A tyrosine, one of an adjacent pair on a helix, sits among nonpolar and charged side chains at the binding site of this target, a PIN domain-containing protein from Moraxellaceae. The binder is a 78-residue minibinder that meets this mostly helical surface with two helices. All structures and binding changes here come from computation on predicted interfaces, not from measurement.

Target sequence: MVKRYLLDTHILLWYYTEPEKLSKTAIDILTNDDNQIYVSSASVWGMATKHRKGKLGKAQKILENFETLMIDADFKPLSVNWRHAKLSGEYALNHADPFDRMLVAQTQIEQLILISCDDEINAFPIDVIW

Starting binder: SEKEHKQFVYNLNKRTASFLQRQYPLLQQKIARNKKAAGGGGDPVLQAQVERDERALVGRKEMIEDRQRAIAAAEAAQ

The predicted pose of the binder on its target:
Amino acid sequence: MVKRYLLDTHILLWYYTEPEKLSKTAIDILTNDDNQIYVSSASVWGMATKHRKGKLGKAQKILENFETLMIDADFKPLSVNWRHAKLSGEYALNHADPFDRMLVAQTQIEQLILISCDDEINAFPIDVIW
Amino acid sequence: SEKEHKQFVYNLNKRTASFLQRQYPLLQQKIARNKKAAGGGGDPVLQAQVERDERALVGRKEMIEDRQRAIAAAEAAQ
């Protein structure tokens, strides 16, 4: 059965900068060619925002070569639509990072499995793996 | 296992370095063509694209070199 995964922003960053930090579960998923791996525009937006603020120094090379790197890894782009945005804003759970809330909403609406090591995300009604 | 993890990192570095190396001259050629097209006509949209592509080219070279160093280190440890 083909499984469809969404990468958390930190996992996307580590894939290109510090792949030794990926869990065994994440590596098994990423090496299985039957799986479909998505990357959200929200992650791109979050990386660009944090980089502009002086964080995530290595994100610049990823951002400048984003399309080429996605093709190399066979990662599928996932656009943000109004339903994603609406649900992201509506969650009652108290989570401060709007980019993570967007990833949660996209995971739920698009029926994906989120690859993330963030324990706070487990409180949302989505499938999370690490 | 630690061996499977190291093999994943090694394979990833090799795949990505190879891909970026093949894509590097294509971007160089794109930059050269767009510079020629922009240089005589004062086309600010095209010149901005050239500048973005030049930054991408620098980043691409750095990513290739980083991965080649990681590959060499892994091979020396074998």

Each step makes substitutions in the best design so far and is compared with it.

## Step 1: positions 55, 62 and 63

The binder bearing arginine 55 to glutamate, glutamate 62 to methionine and methionine 63 to asparagine is predicted to engage the target far less tightly. In the starting binder's second helix, Arg55 grazes the target's Glu64, Glu62 leans on its Lys61, and Met63 covers its Lys61, Asn65 and Leu69. The variant cannot be placed reliably, and no single substitution can be blamed.

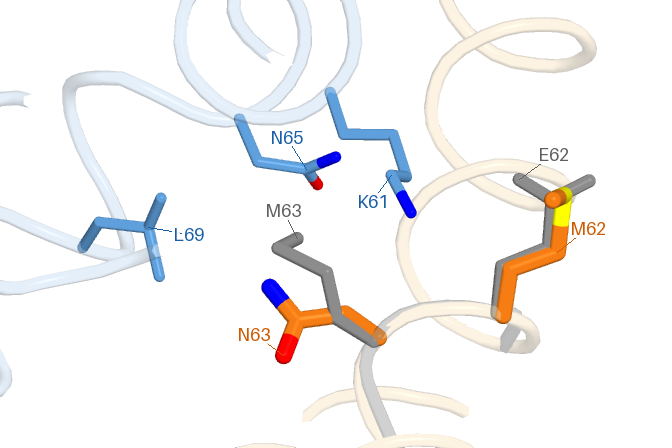
Methionine 63 to asparagine and glutamate 62 to methionine, laid onto the earlier pose near target Lys61, Asn65 and Leu69, with old side chains gray, new ones orange and target residues blue. Dashes in these pictures mark polar contacts in a single prediction; the text counts only contacts that most of the models share.

## Step 2: position 56

The predicted effect of alanine 56 to glutamine on affinity is strongly detrimental. The binder's Ala56 rests against the target's Glu64, and its backbone hydrogen-bonds to the target's Asn65. Glutamine yields no dependable complex, perhaps because such a close approach leaves little room.

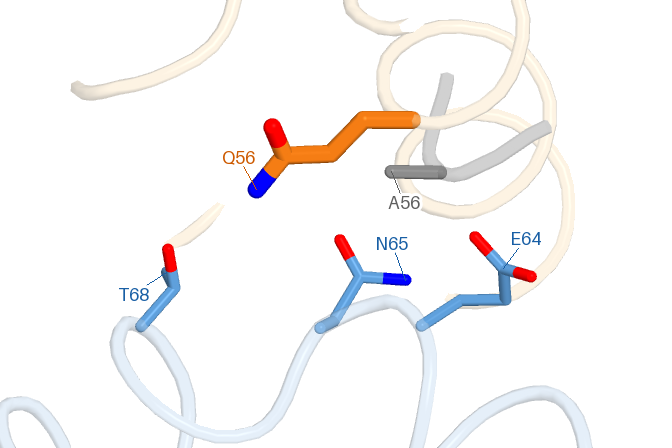
Alanine 56 to glutamine, with target Glu64, Asn65 and Thr68.

## Step 3: positions 12, 19 and 59

Under leucine 12 to alanine, phenylalanine 19 to alanine and glycine 59 to asparagine, predicted affinity hardly moves. Of its target partners, position 12 loses Tyr15 but keeps Pro19, while position 19 loses Thr68 and Ile71 but keeps Asp72. Position 59 trades glancing contacts for packing against the target's Glu64. Elsewhere, hydrogen bonds give way to new packing, which may offset the losses. The starting design stays.

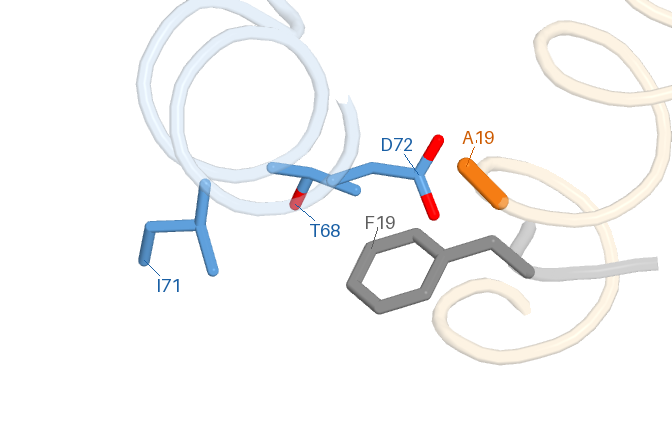
Phenylalanine 19 to alanine, with target Thr68, Ile71 and Asp72.

## Step 4: position 56

Put simply, alanine 56 to lysine is expected to make the binder stick much less tightly. Lysine could in principle pair with the target's Glu64, which the alanine touches, but no credible binding arrangement emerges. Size again seems the likelier issue.

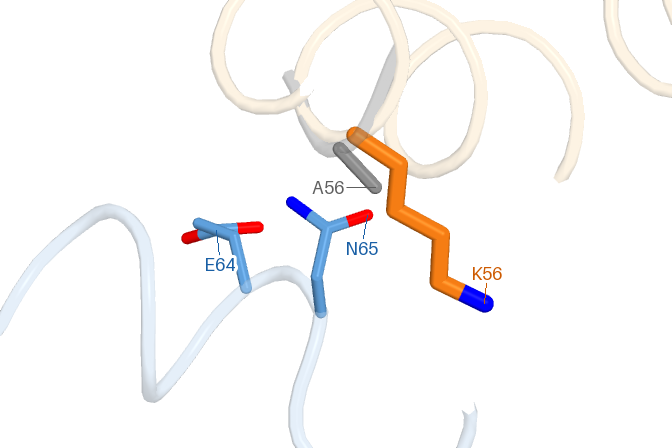
Alanine 56 to lysine, with target Glu64 and Asn65.

## Step 5: positions 8, 56 and 67

For the variant with phenylalanine 8 to tryptophan, alanine 56 to valine and arginine 67 to isoleucine, predicted affinity falls sharply. The binder's Phe8 lies against the target's Tyr15, Leu22, Ile27 and Thr31, and its Arg67 hydrogen-bonds to the backbone of the target's Tyr16. An isoleucine side chain cannot make that bond, and the other substitutions add bulk. The new contacts are too uncertain to read.

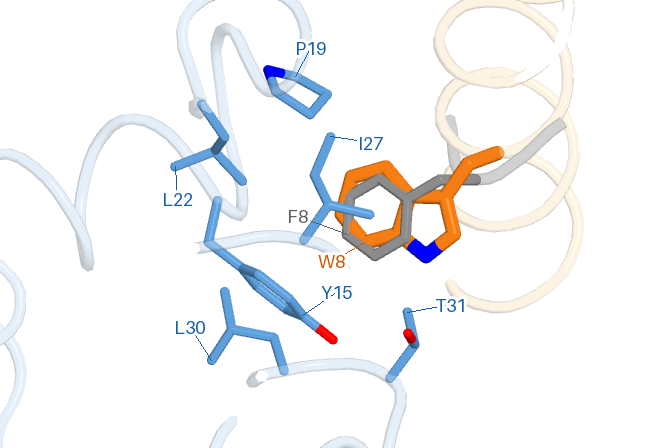
Phenylalanine 8 to tryptophan, with target Tyr15, Leu22, Ile27 and Thr31.

## Step 6: positions 9, 63 and 67

The binder bearing valine 9 to tyrosine, methionine 63 to arginine and arginine 67 to tyrosine is predicted to bind far less tightly. A large ring replaces the valine against the target's Pro19, position 63 brings positive charge near the target's Lys61, and the arginine that reaches the target's Tyr16 is gone. Any of these could matter, as the complex remains unresolved.

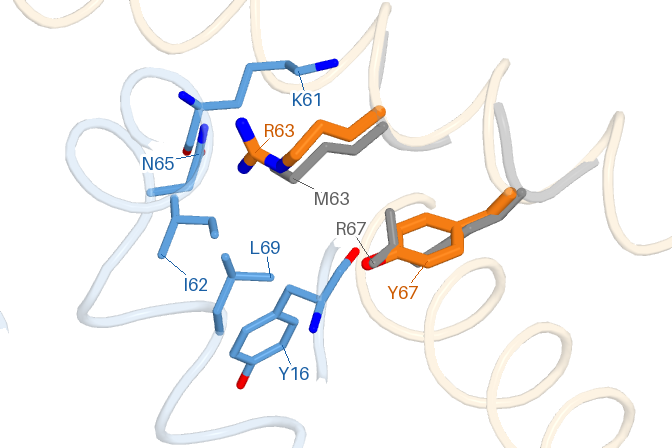
Methionine 63 to arginine and arginine 67 to tyrosine, laid onto the earlier pose near target Tyr16, Lys61, Asn65 and Leu69.

## Step 7: positions 8, 15 and 56

Phenylalanine 8 to tyrosine, arginine 15 to tryptophan and alanine 56 to tyrosine together have a strongly detrimental predicted effect. The binder's Arg15 hydrogen-bonds to the target's Tyr15 and forms a salt bridge with its Asp72. Tryptophan removes that charge, while position 56 grows again. No trustworthy placement is found, and the causes cannot be separated.

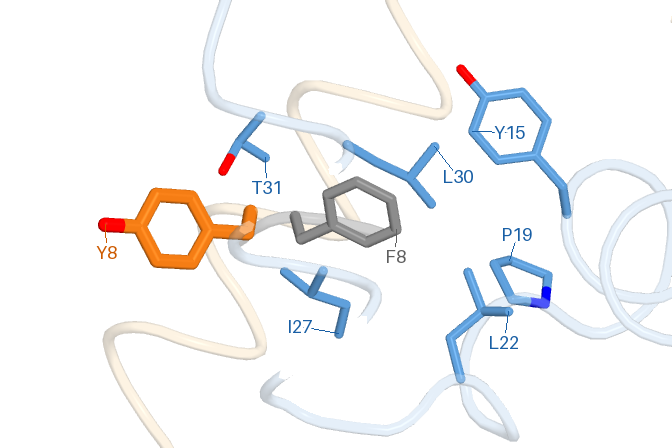
Phenylalanine 8 to tyrosine, laid onto the earlier pose near target Tyr15, Leu22, Ile27 and Thr31.

## Step 8: position 62

Under glutamate 62 to glycine, predicted affinity moves steeply downward. The glutamate touches only the target's Lys61, which hardly explains why the variant has no clear binding position. Glycine may destabilize the binder's second helix.

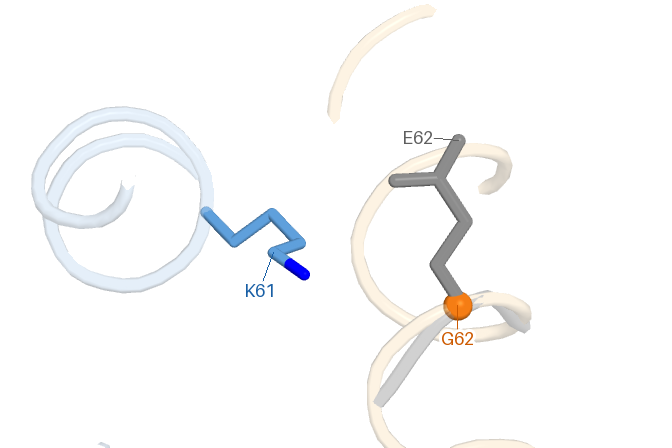
Glutamate 62 to glycine, laid onto the earlier pose near target Lys61.

## Step 9: positions 19, 56 and 63

Phenylalanine 19 to tyrosine, alanine 56 to glutamate and methionine 63 to isoleucine are expected to make the binder stick much less tightly. The substitutions add a hydroxyl near the target's Ile71, a larger, acidic residue beside its Glu64, and a branched side chain over its Leu69. The resulting interface is too uncertain to single one out.

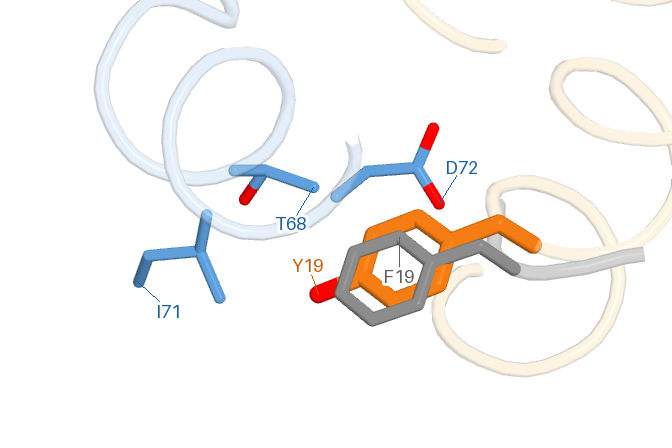
Phenylalanine 19 to tyrosine, with target Thr68, Ile71 and Asp72.

## Step 10: position 15

For the arginine 15 to aspartate variant, computed affinity falls a long way. The arginine pairs with the target's Asp72, so aspartate probably turns attraction into repulsion. No reliable complex forms in the model.

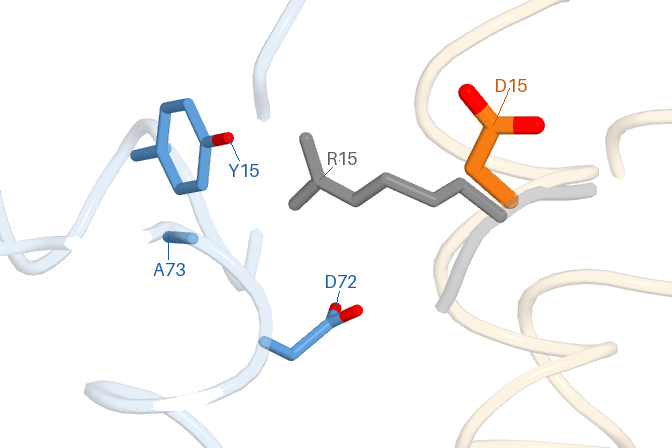
Arginine 15 to aspartate, with target Tyr15, Asp72 and Ala73.

## Step 11: position 19

The binder bearing phenylalanine 19 to valine is predicted to engage the target far less tightly. The ring spans the target's Thr68, Ile71 and Asp72, whereas the valine variant finds no convincing fit. Lost bulk is an incomplete explanation, since alanine is tolerated alongside other substitutions in step 3. Valine's poorer suitability for a helix may contribute.

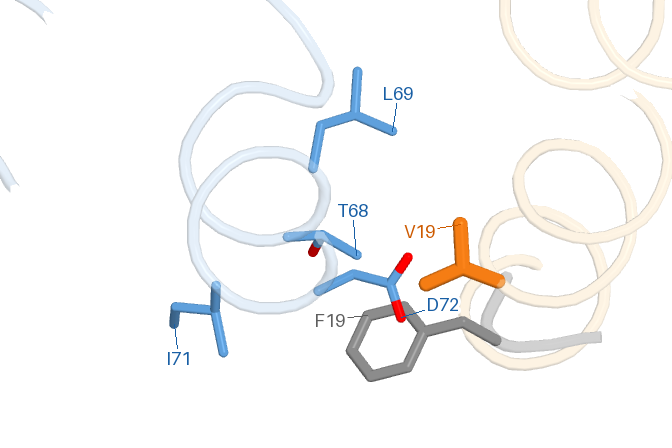
Phenylalanine 19 to valine, with target Thr68, Leu69, Ile71 and Asp72.

## Step 12: position 60

The predicted effect of arginine 60 to methionine is beneficial. The arginine hydrogen-bonds to the target's Asn65 and Thr68. Methionine instead lies against that Asn65, and the binder's Thr16 gains packing with the target's Asp72. A flexible, uncharged side chain may let the helices settle more closely. This becomes the best design so far.

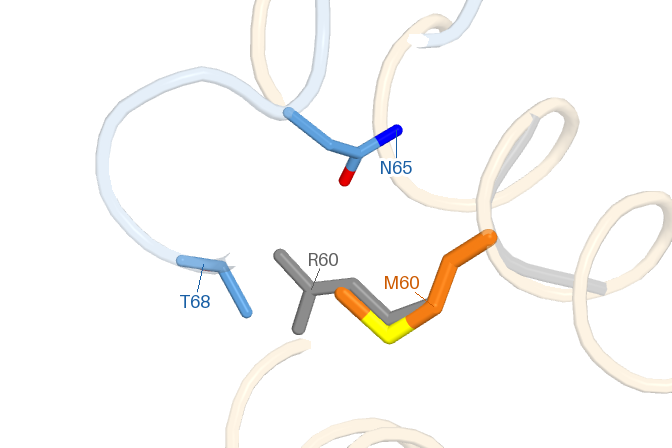
Arginine 60 to methionine, with target Asn65 and Thr68.

## Step 13: position 60

Under methionine 60 to phenylalanine, predicted affinity moves sharply downward. The ring touches the target's Thr68 as well as its Asn65, but the binder's Arg15 loses its salt bridge to the target's Asp72, and the binder's Thr16 loses its hydrogen bond there. The rigid ring may shift the first helix. Methionine stays.

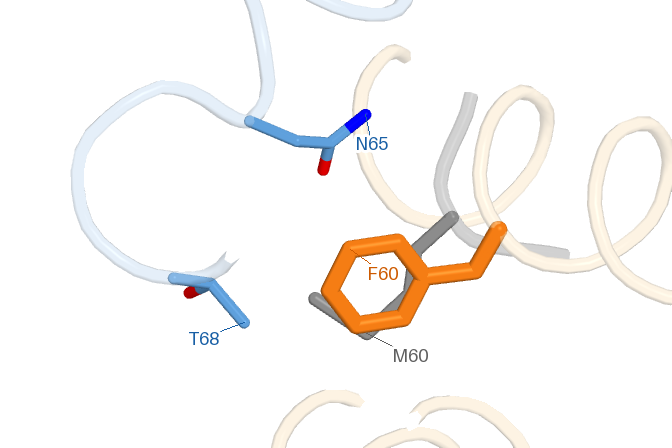
Methionine 60 to phenylalanine, with target Asn65 and Thr68.

## Step 14: position 12

Put simply, leucine 12 to alanine is expected to make the binder stick much less tightly. Leucine reaches the target's Tyr15 and Pro19, while alanine holds neither, and packing against the target's Asp72 and Asn65 thins too. In step 3, the accompanying substitutions or the different residue at position 60 may mask this cost.

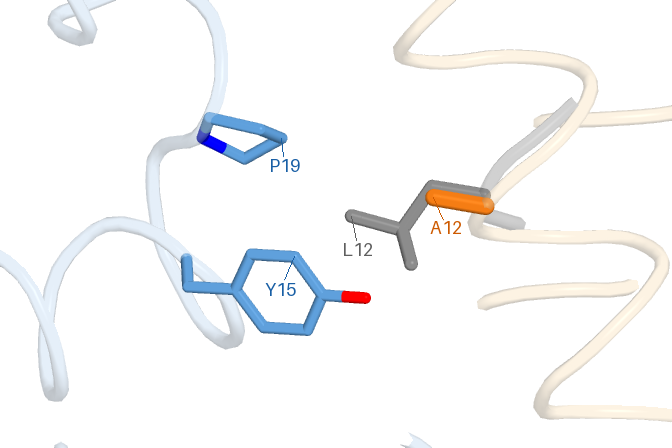
Leucine 12 to alanine, with target Tyr15 and Pro19.

## Step 15: position 67

For the arginine 67 to aspartate variant, predicted affinity falls. Aspartate cannot replace the arginine's hydrogen bond to the backbone of the target's Tyr16, and it finds no lasting partner. The binder's Met63 now touches that tyrosine, but contacts with the target's Asp72 are lost. Arginine stays.

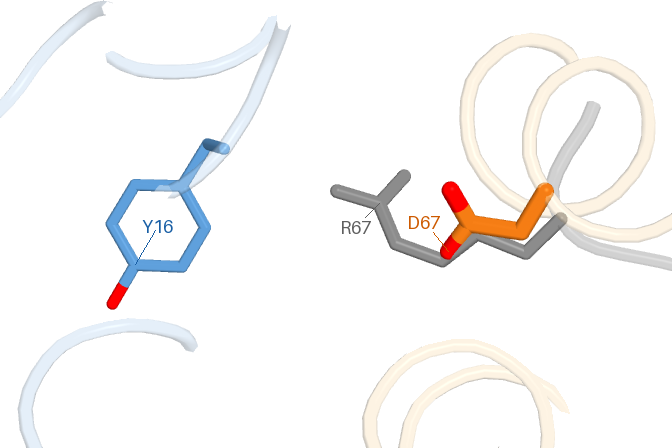
Arginine 67 to aspartate, with target Tyr16.

## Step 16: positions 8, 62 and 66

The binder bearing phenylalanine 8 to valine, glutamate 62 to methionine and aspartate 66 to isoleucine is predicted to bind about as tightly as the best design so far. Valine keeps only the target's Ile27 from the ring's contacts and adds its Lys24. Methionine still touches the target's Lys61, but position 66 loses its salt bridge there. New packing by the binder's Glu4 and His5 may compensate. The substitutions are not kept.

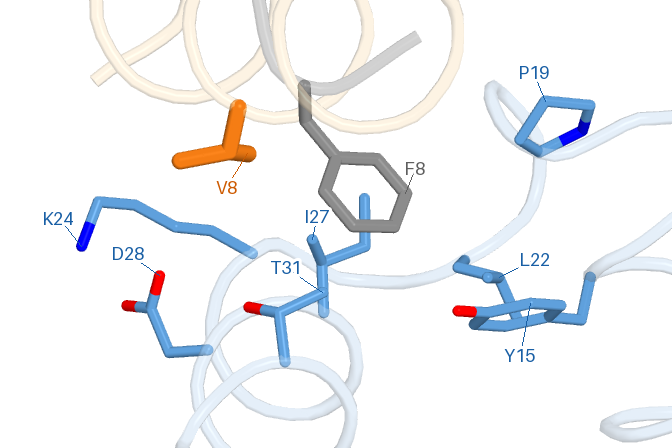
Phenylalanine 8 to valine, with target Tyr15, Leu22, Lys24, Ile27 and Thr31.

## Step 17: position 66

Aspartate 66 to glutamate has a beneficial predicted effect on affinity. Both residues form a salt bridge with the target's Lys61, so the contacts do not explain the gain. Glutamate may reach more comfortably, and it generally suits helices better. It is carried forward with Met60.

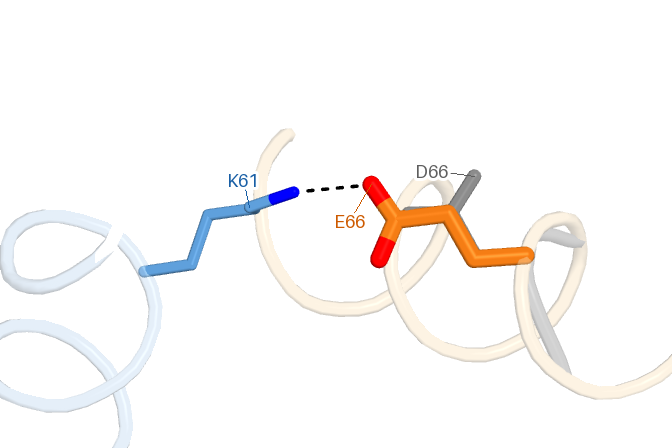
Aspartate 66 to glutamate, with target Lys61.

## Step 18: position 60

Under methionine 60 to phenylalanine, now alongside Glu66, predicted affinity moves far downward. The ring again adds the target's Thr68, while the binder's Thr16, Gln23 and Ala56 lose packing against the target's Asp72, Thr68 and Glu64, respectively. As in step 13, a local gain seems to disturb the wider fit. Methionine stays.

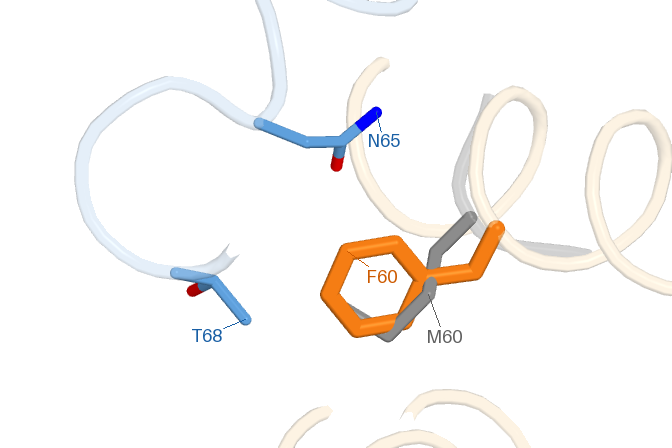
Methionine 60 to phenylalanine, with target Asn65 and Thr68.

## Step 19: positions 8, 12 and 13

Phenylalanine 8 to lysine, leucine 12 to valine and asparagine 13 to arginine are expected to make the binder stick more tightly. Lysine gives up the target's Leu22 and Thr31, keeps its Ile27 and forms a salt bridge with its Asp28. Valine holds the target's Tyr15 and trades its Pro19 for Ile27. Position 13, previously without a stable partner, now covers that proline and pairs with the target's Glu20. The new charge pairs plausibly help, though no substitution can be credited alone. All three are kept.

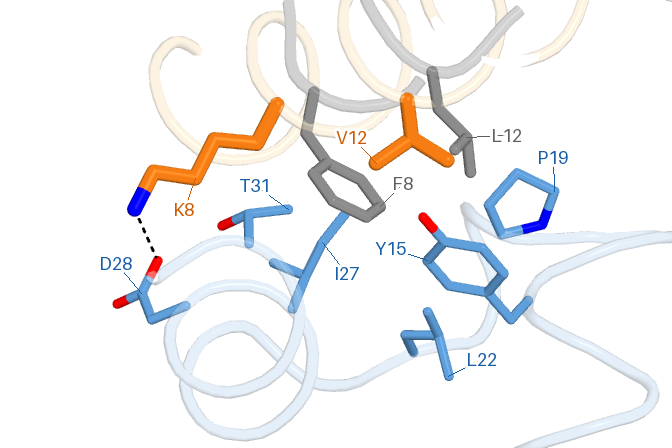
Phenylalanine 8 to lysine and leucine 12 to valine, with target Tyr15, Pro19, Ile27 and Asp28.

## What the predictions favor

The best design overall comes from step 19 and carries Lys8, Val12, Arg13, Met60 and Glu66. Its modelled interface is confident, and it is predicted to bind far more tightly than the starting design.

Final binder: SEKEHKQKVYNVRKRTASFLQRQYPLLQQKIARNKKAAGGGGDPVLQAQVERDERALVGMKEMIEERQRAIAAAEAAQ

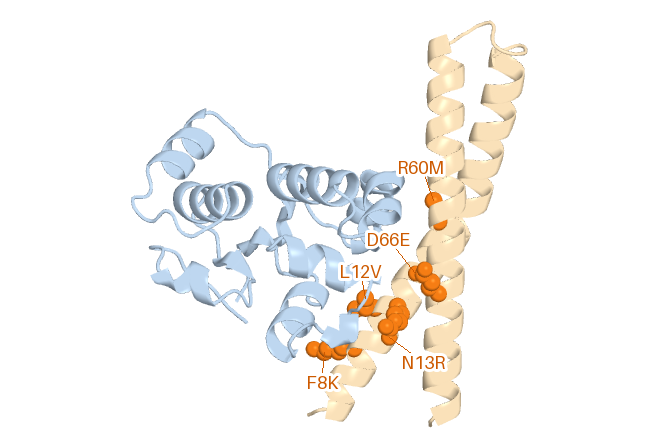
The final complex, with the target pale blue, the binder pale orange and side chains that differ from the start as orange spheres.

On the binder's first helix, the predictions favor nonpolar side chains at 9 and 12 against the target's Tyr15, Pro19 and Ile27. Basic residues at 8 and 13, tested only together with Val12, face the target's Asp28 and Glu20. The binder's Arg15, Thr16 and Phe19 gather around the target's Asp72, with Arg15 finally bonding to its backbone.

On the second helix, they favor alanine at 56 and flexible methionine at 60 beside the target's Asn65, with Met63 retained over its Leu69. Glutamates at 62 and 66 pair with the target's Lys61, and arginine at 67 reaches the backbone of its Tyr16.

The predictions disfavor larger residues at binder position 56, phenylalanine at 60, aspartate at 15 or 67, glycine at 62, valine at 19, and alanine on its own at 12.